# Changing a minibinder against CcmA, one residue at a time

The target was the cell shape determination protein CcmA from Burkholderiales.

Target sequence: MTVSKHRDHAQLGQNHHRPNRRNPALITGETPVSNHDNHRPPARLVPAEQLNNISSLIAEGAVFEGNFSSREDLGLKIDGVLKGNISFATGGTVHIGPTGLIDSTTIEADHILLEGQVRGTLMARKTLEITGTATLLGDALYDALLDIHPRAKLRGKVEFRGDLELRTAEGTGSR

Starting binder sequence: SSSYLEIEEEVEGTDIEVEYDVELDGDTYDVTLTVNGHEMEFDVPADAEEPQVLEPFLKNGSRLRLIPRPRRAQ

Predicted complex (target, then binder):
Amino acid sequence: MTVSKHRDHAQLGQNHHRPNRRNPALITGETPVSNHDNHRPPARLVPAEQLNNISSLIAEGAVFEGNFSSREDLGLKIDGVLKGNISFATGGTVHIGPTGLIDSTTIEADHILLEGQVRGTLMARKTLEITGTATLLGDALYDALLDIHPRAKLRGKVEFRGDLELRTAEGTGSR
Amino acid sequence: SSSYLEIEEEVEGTDIEVEYDVELDGDTYDVTLTVNGHEMEFDVPADAEEPQVLEPFLKNGSRLRLIPRPRRAQ
């Protein structure tokens, strides 16, 4: 398929894909002070630029059976059901939304944001973030950064895959 | 006969280029999909009876819905 869409929907998204009437932001601004200290939202560990780099979506209500792989730094959003594995040999961002369900053996990428349900092993090379809506039946393996919300439901192991050294009282190793 | 699987596209957005290649390997169709120069691979069971839906969400807010499904009996 070639590009050249003759749709004048060109960024209708600019006007359209925001039912702006539902945005409360325009509505308030009257008590900014009192909310400042106690209502700061939690920071997202997976970088926003990675989440904005989503290239594929399995929509809510869809059931996809198959395995995905890529060597490019792409993003995959799962809001429906995936029966199969995800393998980014390098790069990659996997975002399992709150409605997403993955029944897999392994999911491997640089960045994994889990908000939904997964059976299988997560392997995140840079960022593994498991939110308070998440359920993981299986293992969470991470090579660098980890954030697990206190309300997340996990059954399995959580394991750092990098080198671990404990400080010794005798100074072994530094020499 | 290059393919036993059709990919049906529904495209919203201004500049979307979609290319795909399908190869039967055993009892799976191996699909290489490229959207605006970004390549991904997936497989689909050769005996799938229902469409397998993939909706690539592009960085610029455009959407592409791909619906791989078997060709009708010839």
């Amino acid at each position: 398929m070639t590009v050249s869409k003759h749709r004048d929907h060109a960024q209708l998204g600019q006007n359209h894909h925001r039912p702006n009437r539902r945005n409360p932001a325009l509505i308030t601004g009257e008590t900014p002070v009192s909310n400042h200290d106690n209502h700061r939202p939690p920071a997202r560990l997976v970088p926003a630029e990675q989440l904005n780099n989503i290239s594929s979506l399995i929509a809510e209500g869809a059931v996809f059976e198959g395995n995905f792989s890529s060597r490019e730094d792409l993003g995959l959003k799962i809001d429906g059901v995936l029966k199969g594995n995800i393998s980014f040999a390098t790069g990659g961002t996997v975002h399992i939304g709150p409605t997403g369900l993955i029944d897999s053996t392994t999911i491997e990428a640089d960045h994994i944001l889990l908000e939904g349900q997964v059976r299988g092993t997560l392997m995140a090379r840079k960022t593994l973030e498991i939110t308070g809506t998440a359920t993981l039946l299986g293992d969470a393996l991470y090579d660098a950064l980890l954030d697990i919300h206190p309300r997340a439901k996990l059954r399995g192991k959580v394991e750092f895959r990098g080198d671990l050294e404990l400080r010794t009282a005798e100074g072994t190793g530094s020499r | 006969s290059s393919s036993y699987l059709e990919i049906e596209e529904e495209v919203e957005g201004t500049d979307i280029e979609v290319e795909y290649d399908v190869e039967l390997d055993g009892d799976t169709y191996d699909v290489t999909l490229t959207v605006n120069g970004h390549e991904m691979e997936f497989d689909v069971p050769a005996d799938a009876e229902e469409p397998q839906v993939l909706e690539p969400f592009l960085k610029n807010g455009s959407r592409l819905r791909l619906i791989p499904r078997p060709r009708r009996a010839q």

All structures and outcomes described here were computed, and none was confirmed by experiment.

## Design 1: His38 to Arg

When introduced into the starting binder, His38 to Arg improved predicted binding. The starting binder had no reliable placement on the target, whereas Arg38, on its fourth strand, hydrogen-bonded to target Asn53 and rested against Leu74. Arginine's long stem and polar tip probably suited this mixed surface. This became the working design.

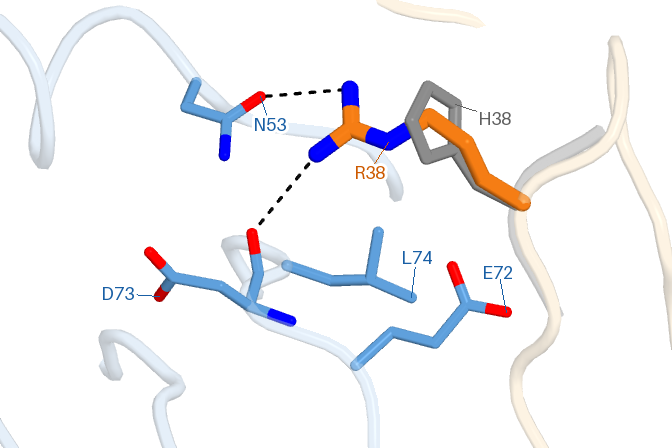
His38 to Arg, with the old side chain in gray, the new one in orange, and target Asn53, Glu72, Asp73 and Leu74 in blue. The close-ups each come from a single predicted structure, whose polar contacts are dashed; the text counts only contacts that most of the models share.

## Design 2: Gln52 to Ser

Gln52 to Ser was a large loss for predicted binding. Gln52, on the binder's fifth strand, had lain against target Phe64 and hydrogen-bonded to the backbone of Glu65. With serine, no convincing complex emerged, suggesting that this version of the binder depended on glutamine's contacts. Gln52 stayed.

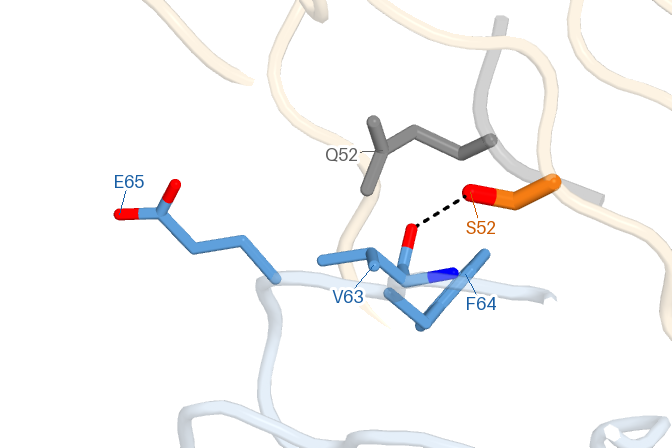
Gln52 to Ser, with target Val63, Phe64 and Glu65.

## Design 3: Glu55 to Arg

With Glu55 changed to Arg, the binder's hold was predicted to loosen sharply. Glu55, on the fifth strand, had touched target Leu57 and paired with it backbone to backbone. Arginine left the binder's placement uncertain and was rejected. Its reversed charge or greater length may have disturbed the pairing.

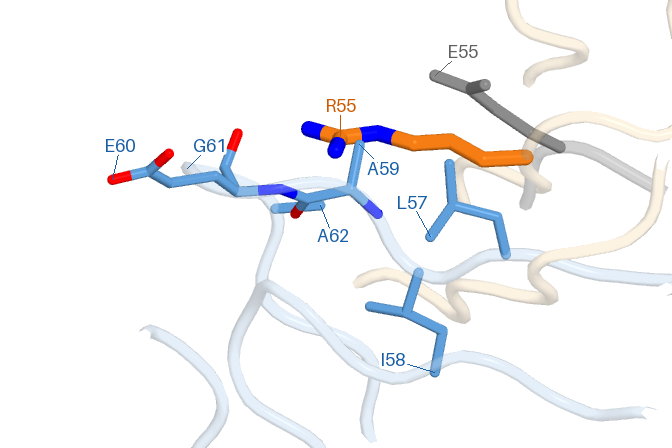
Glu55 to Arg, laid onto the earlier design's pose, with target Leu57 through Ala62.

## Design 4: Glu39 to Leu

Here Glu39 to Leu lowered predicted binding. This fourth-strand position kept its backbone hydrogen bonds to target Ser70 and Glu72, and no longer held a negative charge near Glu72. Relieving such repulsion would ordinarily help, so the contacts did not explain the loss. Glu39 remained.

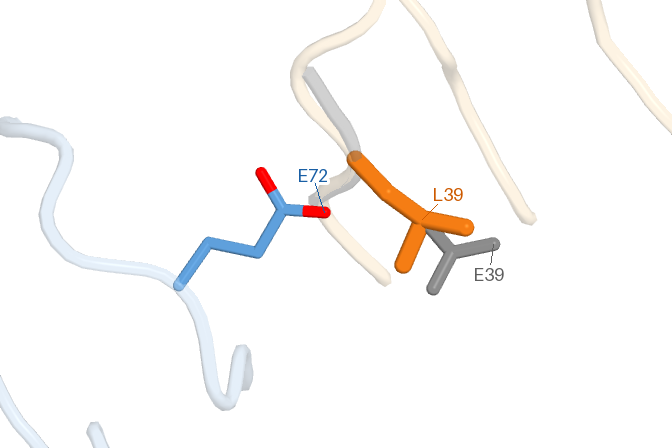
Glu39 to Leu, with target Glu72.

## Design 5: Glu41 to Leu

Glu41 to Leu, within the binder's fourth strand, disfavored predicted binding and was dropped. Both residues made the same main-chain hydrogen bond with target Ser69. Leucine gained no contact for its hydrophobic side chain, so a polar residue may have suited the position better.

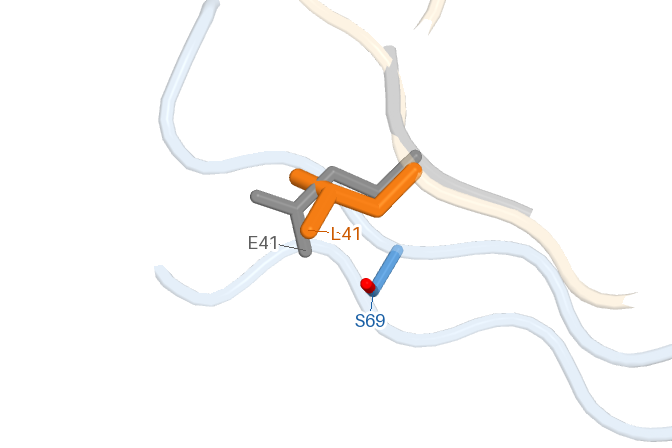
Glu41 to Leu, with target Ser69.

## Design 6: Val53 to Ile

When introduced into the fifth strand, Val53 to Ile had essentially no effect on predicted binding. Valine had grazed target Ala62 and Phe64. Isoleucine also brushed Ile58, while binder Leu54 gained contact with target Ser56. The extra carbon apparently fitted but added little, and Val53 stayed.

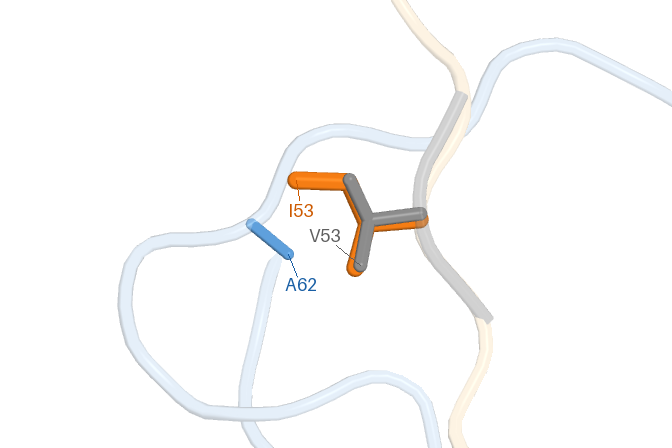
Val53 to Ile, with target Ala62.

## Design 7: Leu58 to Phe

Leu58 to Phe was about neutral for predicted binding. On the fifth strand, leucine had rested on target Ile54, and the larger ring reached both Ile54 and Leu57 as the binder shifted. The wider hydrophobic contact brought no clear advantage, so the working design kept Leu58.

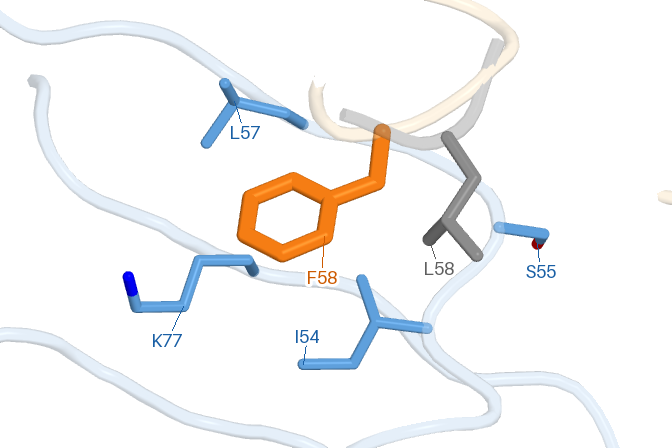
Leu58 to Phe, with the old binder laid onto the new pose beside target Ile54, Ser55, Leu57 and Lys77.

## Design 8: Val53 to Ala

Once Val53 was changed to Ala, the binder's modelled hold loosened greatly. Valine had only skimmed target Ala62 and Phe64, yet alanine left no dependable binding arrangement. Valine and isoleucine branch near the backbone and favor strands, so the position may have mattered for holding the strand in shape. Alanine was discarded.

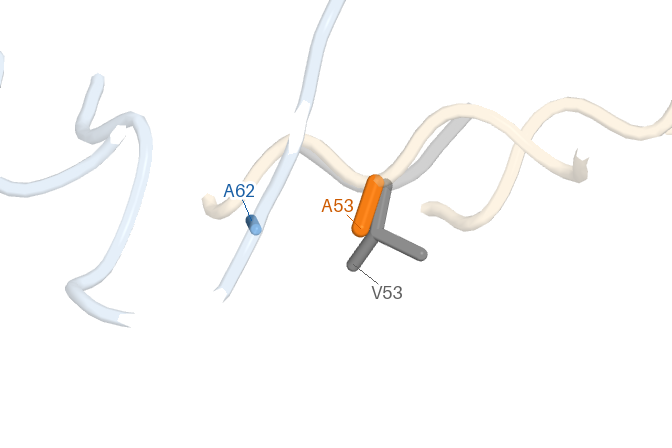
Val53 to Ala, with target Ala62.

## Design 9: Arg38 to Thr

Here Arg38 to Thr lowered predicted binding steeply. Arginine had engaged target Asn53 and Leu74, while threonine, like the original histidine, gave no well-defined complex. Both shorter side chains probably lacked the necessary reach or positive charge. Arg38 was retained.

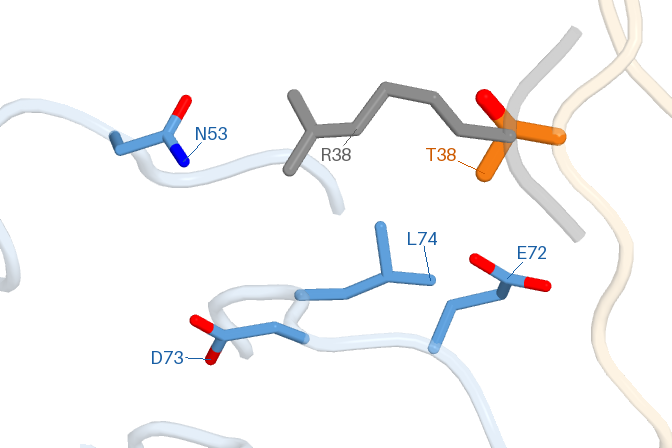
Arg38 to Thr, with target Asn53, Glu72, Asp73 and Leu74.

## Design 10: Pro56 to His

Pro56 to His, within the binder's fifth strand, favored predicted binding. Proline had scarcely met target Ser55 and Ser56. Histidine lay against Ser55 and hydrogen-bonded to its backbone and to Ser56. Unlike proline, histidine can donate hydrogen bonds and fit a regular strand, which likely suited this polar patch.

The binder also shifted. Its Phe57 gained contact with target Leu57, while its Arg38 lost the bond to target Asn53 and its Leu58 left target Ile54. His56 joined Arg38 in the working design.

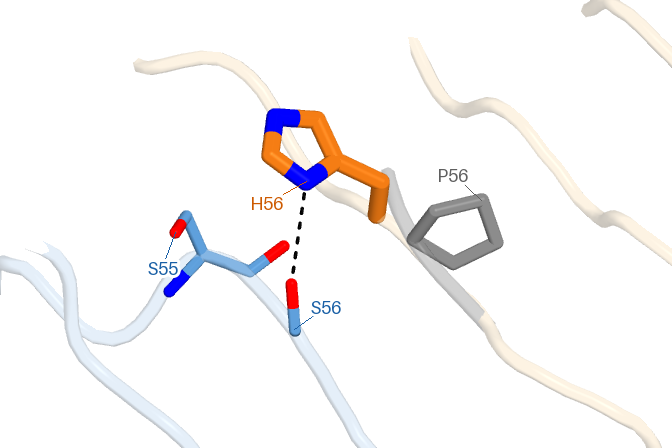
Pro56 to His, with target Ser55 and Ser56.

## Design 11: Gln52 to Ser

When introduced into the binder carrying His56, Gln52 to Ser severely impaired predicted binding. Glutamine had contacted target Phe64 and Glu65 and hydrogen-bonded to the latter's backbone. Serine again left the placement unresolved, so this working design also appeared to rely on glutamine, which stayed.

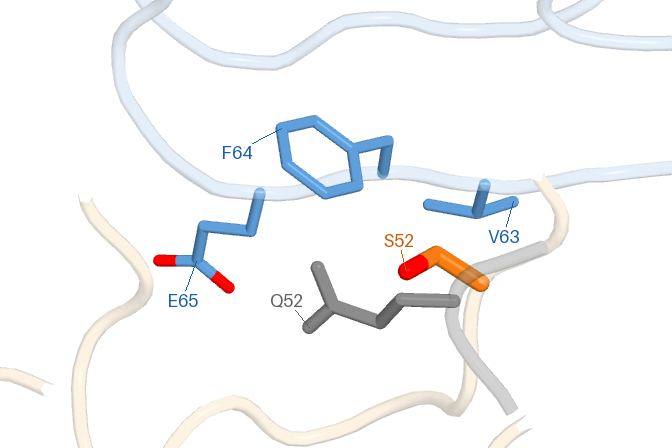
Gln52 to Ser, with target Val63, Phe64 and Glu65.

## Design 12: Gln52 to Leu

Gln52 to Leu was a heavy loss for predicted binding and was rejected. Leucine still met target Phe64 but lost both the packing and the hydrogen bond at Glu65. It has roughly glutamine's size without the polar tip, which suggested that bulk could not replace hydrogen bonding here.

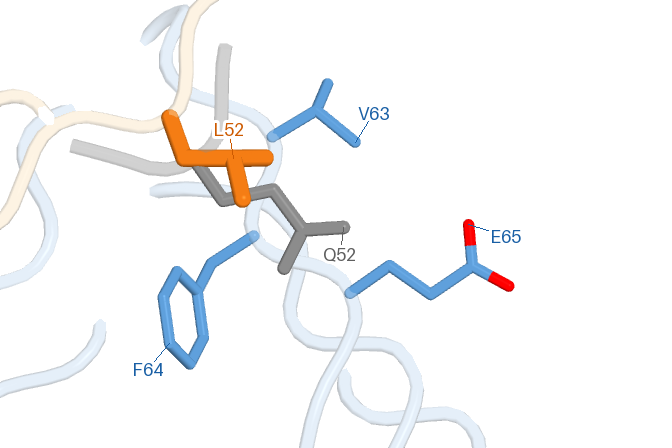
Gln52 to Leu, with target Val63, Phe64 and Glu65.

## Design 13: Pro68 to Phe

With binder Pro68 changed to Phe, the hold on the target was predicted to tighten. Neither residue made a consistent target contact from this sixth-strand position, so the contacts offered no explanation. Replacing proline may have steadied the binder's own sheet. The working design now carried Arg38, His56 and Phe68.

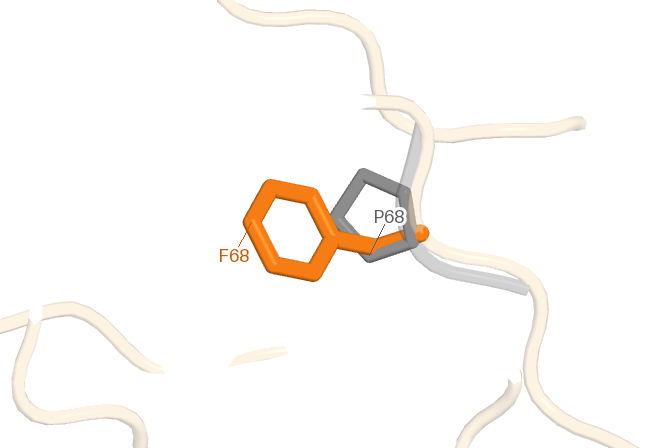
Binder Pro68 to Phe, with the old binder laid onto the new pose and no target residue near enough to draw.

## Design 14: Glu41 to Asn

Here Glu41 to Asn kept predicted binding about steady and was not adopted. The main-chain bond with target Ser69 persisted, and binder Glu39 no longer sat close to target Glu72. Set beside the loss with leucine, this suggested that polarity mattered more than charge at position 41.

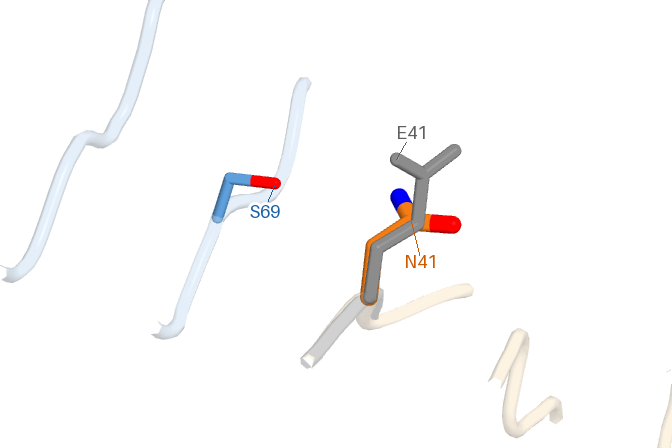
Glu41 to Asn, with target Ser69.

## Design 15: Tyr20 to Leu

Tyr20 to Leu, within the binder's second strand, strongly disfavored predicted binding. Tyrosine had made no lasting target contact, but the changed binder docked differently, with leucine grazing target His17. The aromatic ring may have supported the binder's fold, and it was retained.

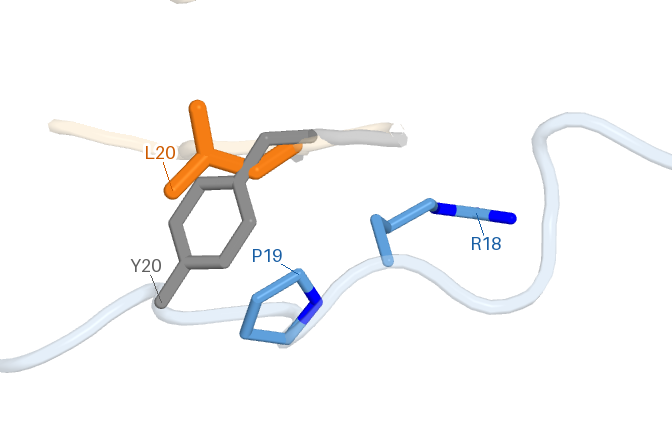
Tyr20 to Leu, with the old binder laid onto the new pose beside target Arg18 and Pro19.

## Design 16: Asp21 to Gly

When introduced into the second strand, Asp21 to Gly had no clear effect on predicted binding and was not kept. Neither residue consistently touched the target. The close approach of binder Glu39 to target Glu72 disappeared, again without evident benefit.

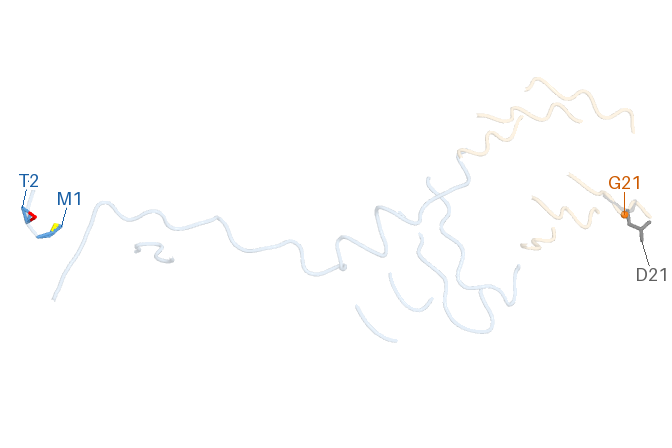
Asp21 to Gly, with target Met1 and Thr2.

## Design 17: Gln52 to Val

Gln52 to Val was a loss for predicted binding. Like leucine, valine kept contact with target Phe64 but gave up Glu65, probably because its side chain cannot hydrogen-bond. As the binder shifted, its Asp43 and Leu54 lost their packing against target Asn67 and Phe68, respectively, and its Glu39 moved away from target Glu72. The working design stayed unchanged.

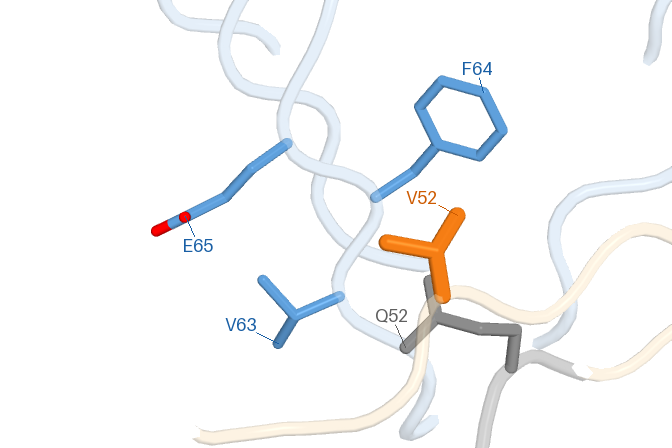
Gln52 to Val, with target Val63, Phe64 and Glu65.

## Design 18: Gln52 to Ser

With Gln52 changed to Ser in the binder carrying Phe68, the predicted hold tightened, and the change was kept. Serine touched target Phe64 and preserved the hydrogen bond to the Glu65 backbone. The binder shifted, and its Arg38 formed a salt bridge with target Glu72. Its Val53 settled against target Ala62 and paired backbones with Val63.

The shorter polar side chain may have let the strands fit more closely. This design differed from design 11 only by Pro68 to Phe, so that change determined whether serine was predicted to help or harm.

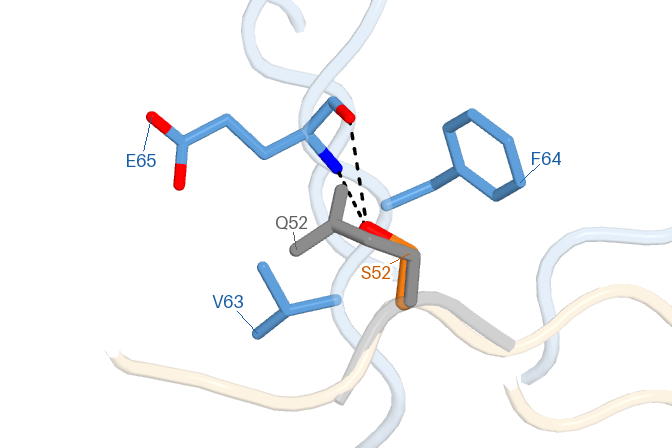
Gln52 to Ser, with the old binder laid onto the new pose beside target Val63, Phe64 and Glu65.

## What the predictions favored

Design 18 was the best overall, combining His38 to Arg, Gln52 to Ser, Pro56 to His and Pro68 to Phe. Its interface was modelled with confidence, and its predicted binding far exceeded that of the starting binder.

Final binder sequence: SSSYLEIEEEVEGTDIEVEYDVELDGDTYDVTLTVNGREMEFDVPADAEEPSVLEHFLKNGSRLRLIFRPRRAQ

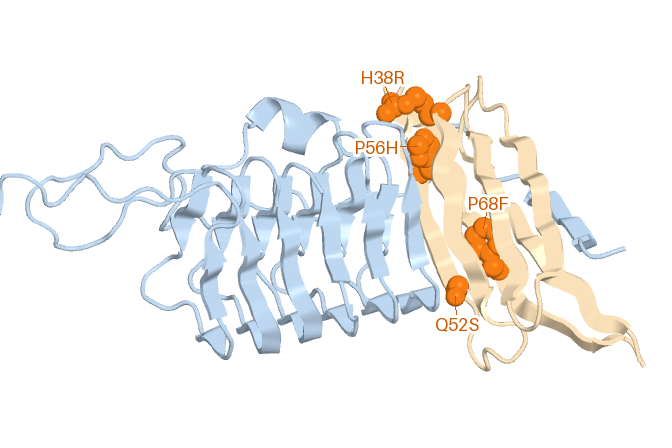
The final complex, with the target in pale blue, the binder in pale orange and the changed side chains as orange spheres.

The predictions favored two binder strands that paired with the target's backbone. On one, Glu41 and Asp43 bonded to target Ser69 and Asn67. On the other, Val53, Glu55 and Phe57 bonded to target Val63, Leu57 and Ser55. Hydrophobic side chains at binder Met40, Phe42 and Leu54 covered the target's Phe64 and Phe68 patch, and the binder's own Phe68 ultimately reached target Phe64 too.

Around that center, the favored binder had a long, positive residue at 38 for target Glu72 and Asp73, and histidine at 56 for the two target serines. Position 52 called for a hydrogen-bonding side chain facing the target's Glu65 backbone, with serine preferred only once binder Phe68 was present. A branched hydrophobic residue suited position 53, and a polar one suited 41.

The changes to avoid in the binder were leucine or valine at 52, threonine at 38, alanine at 53, arginine at 55, and leucine at 20, 39 or 41. Extra hydrophobic contact or relief of a charge repulsion was not enough by itself. The predictions favored keeping the hydrogen bonds and replacing the strand prolines at 56 and 68, and they rewarded retesting a rejected change after the rest of the binder had changed.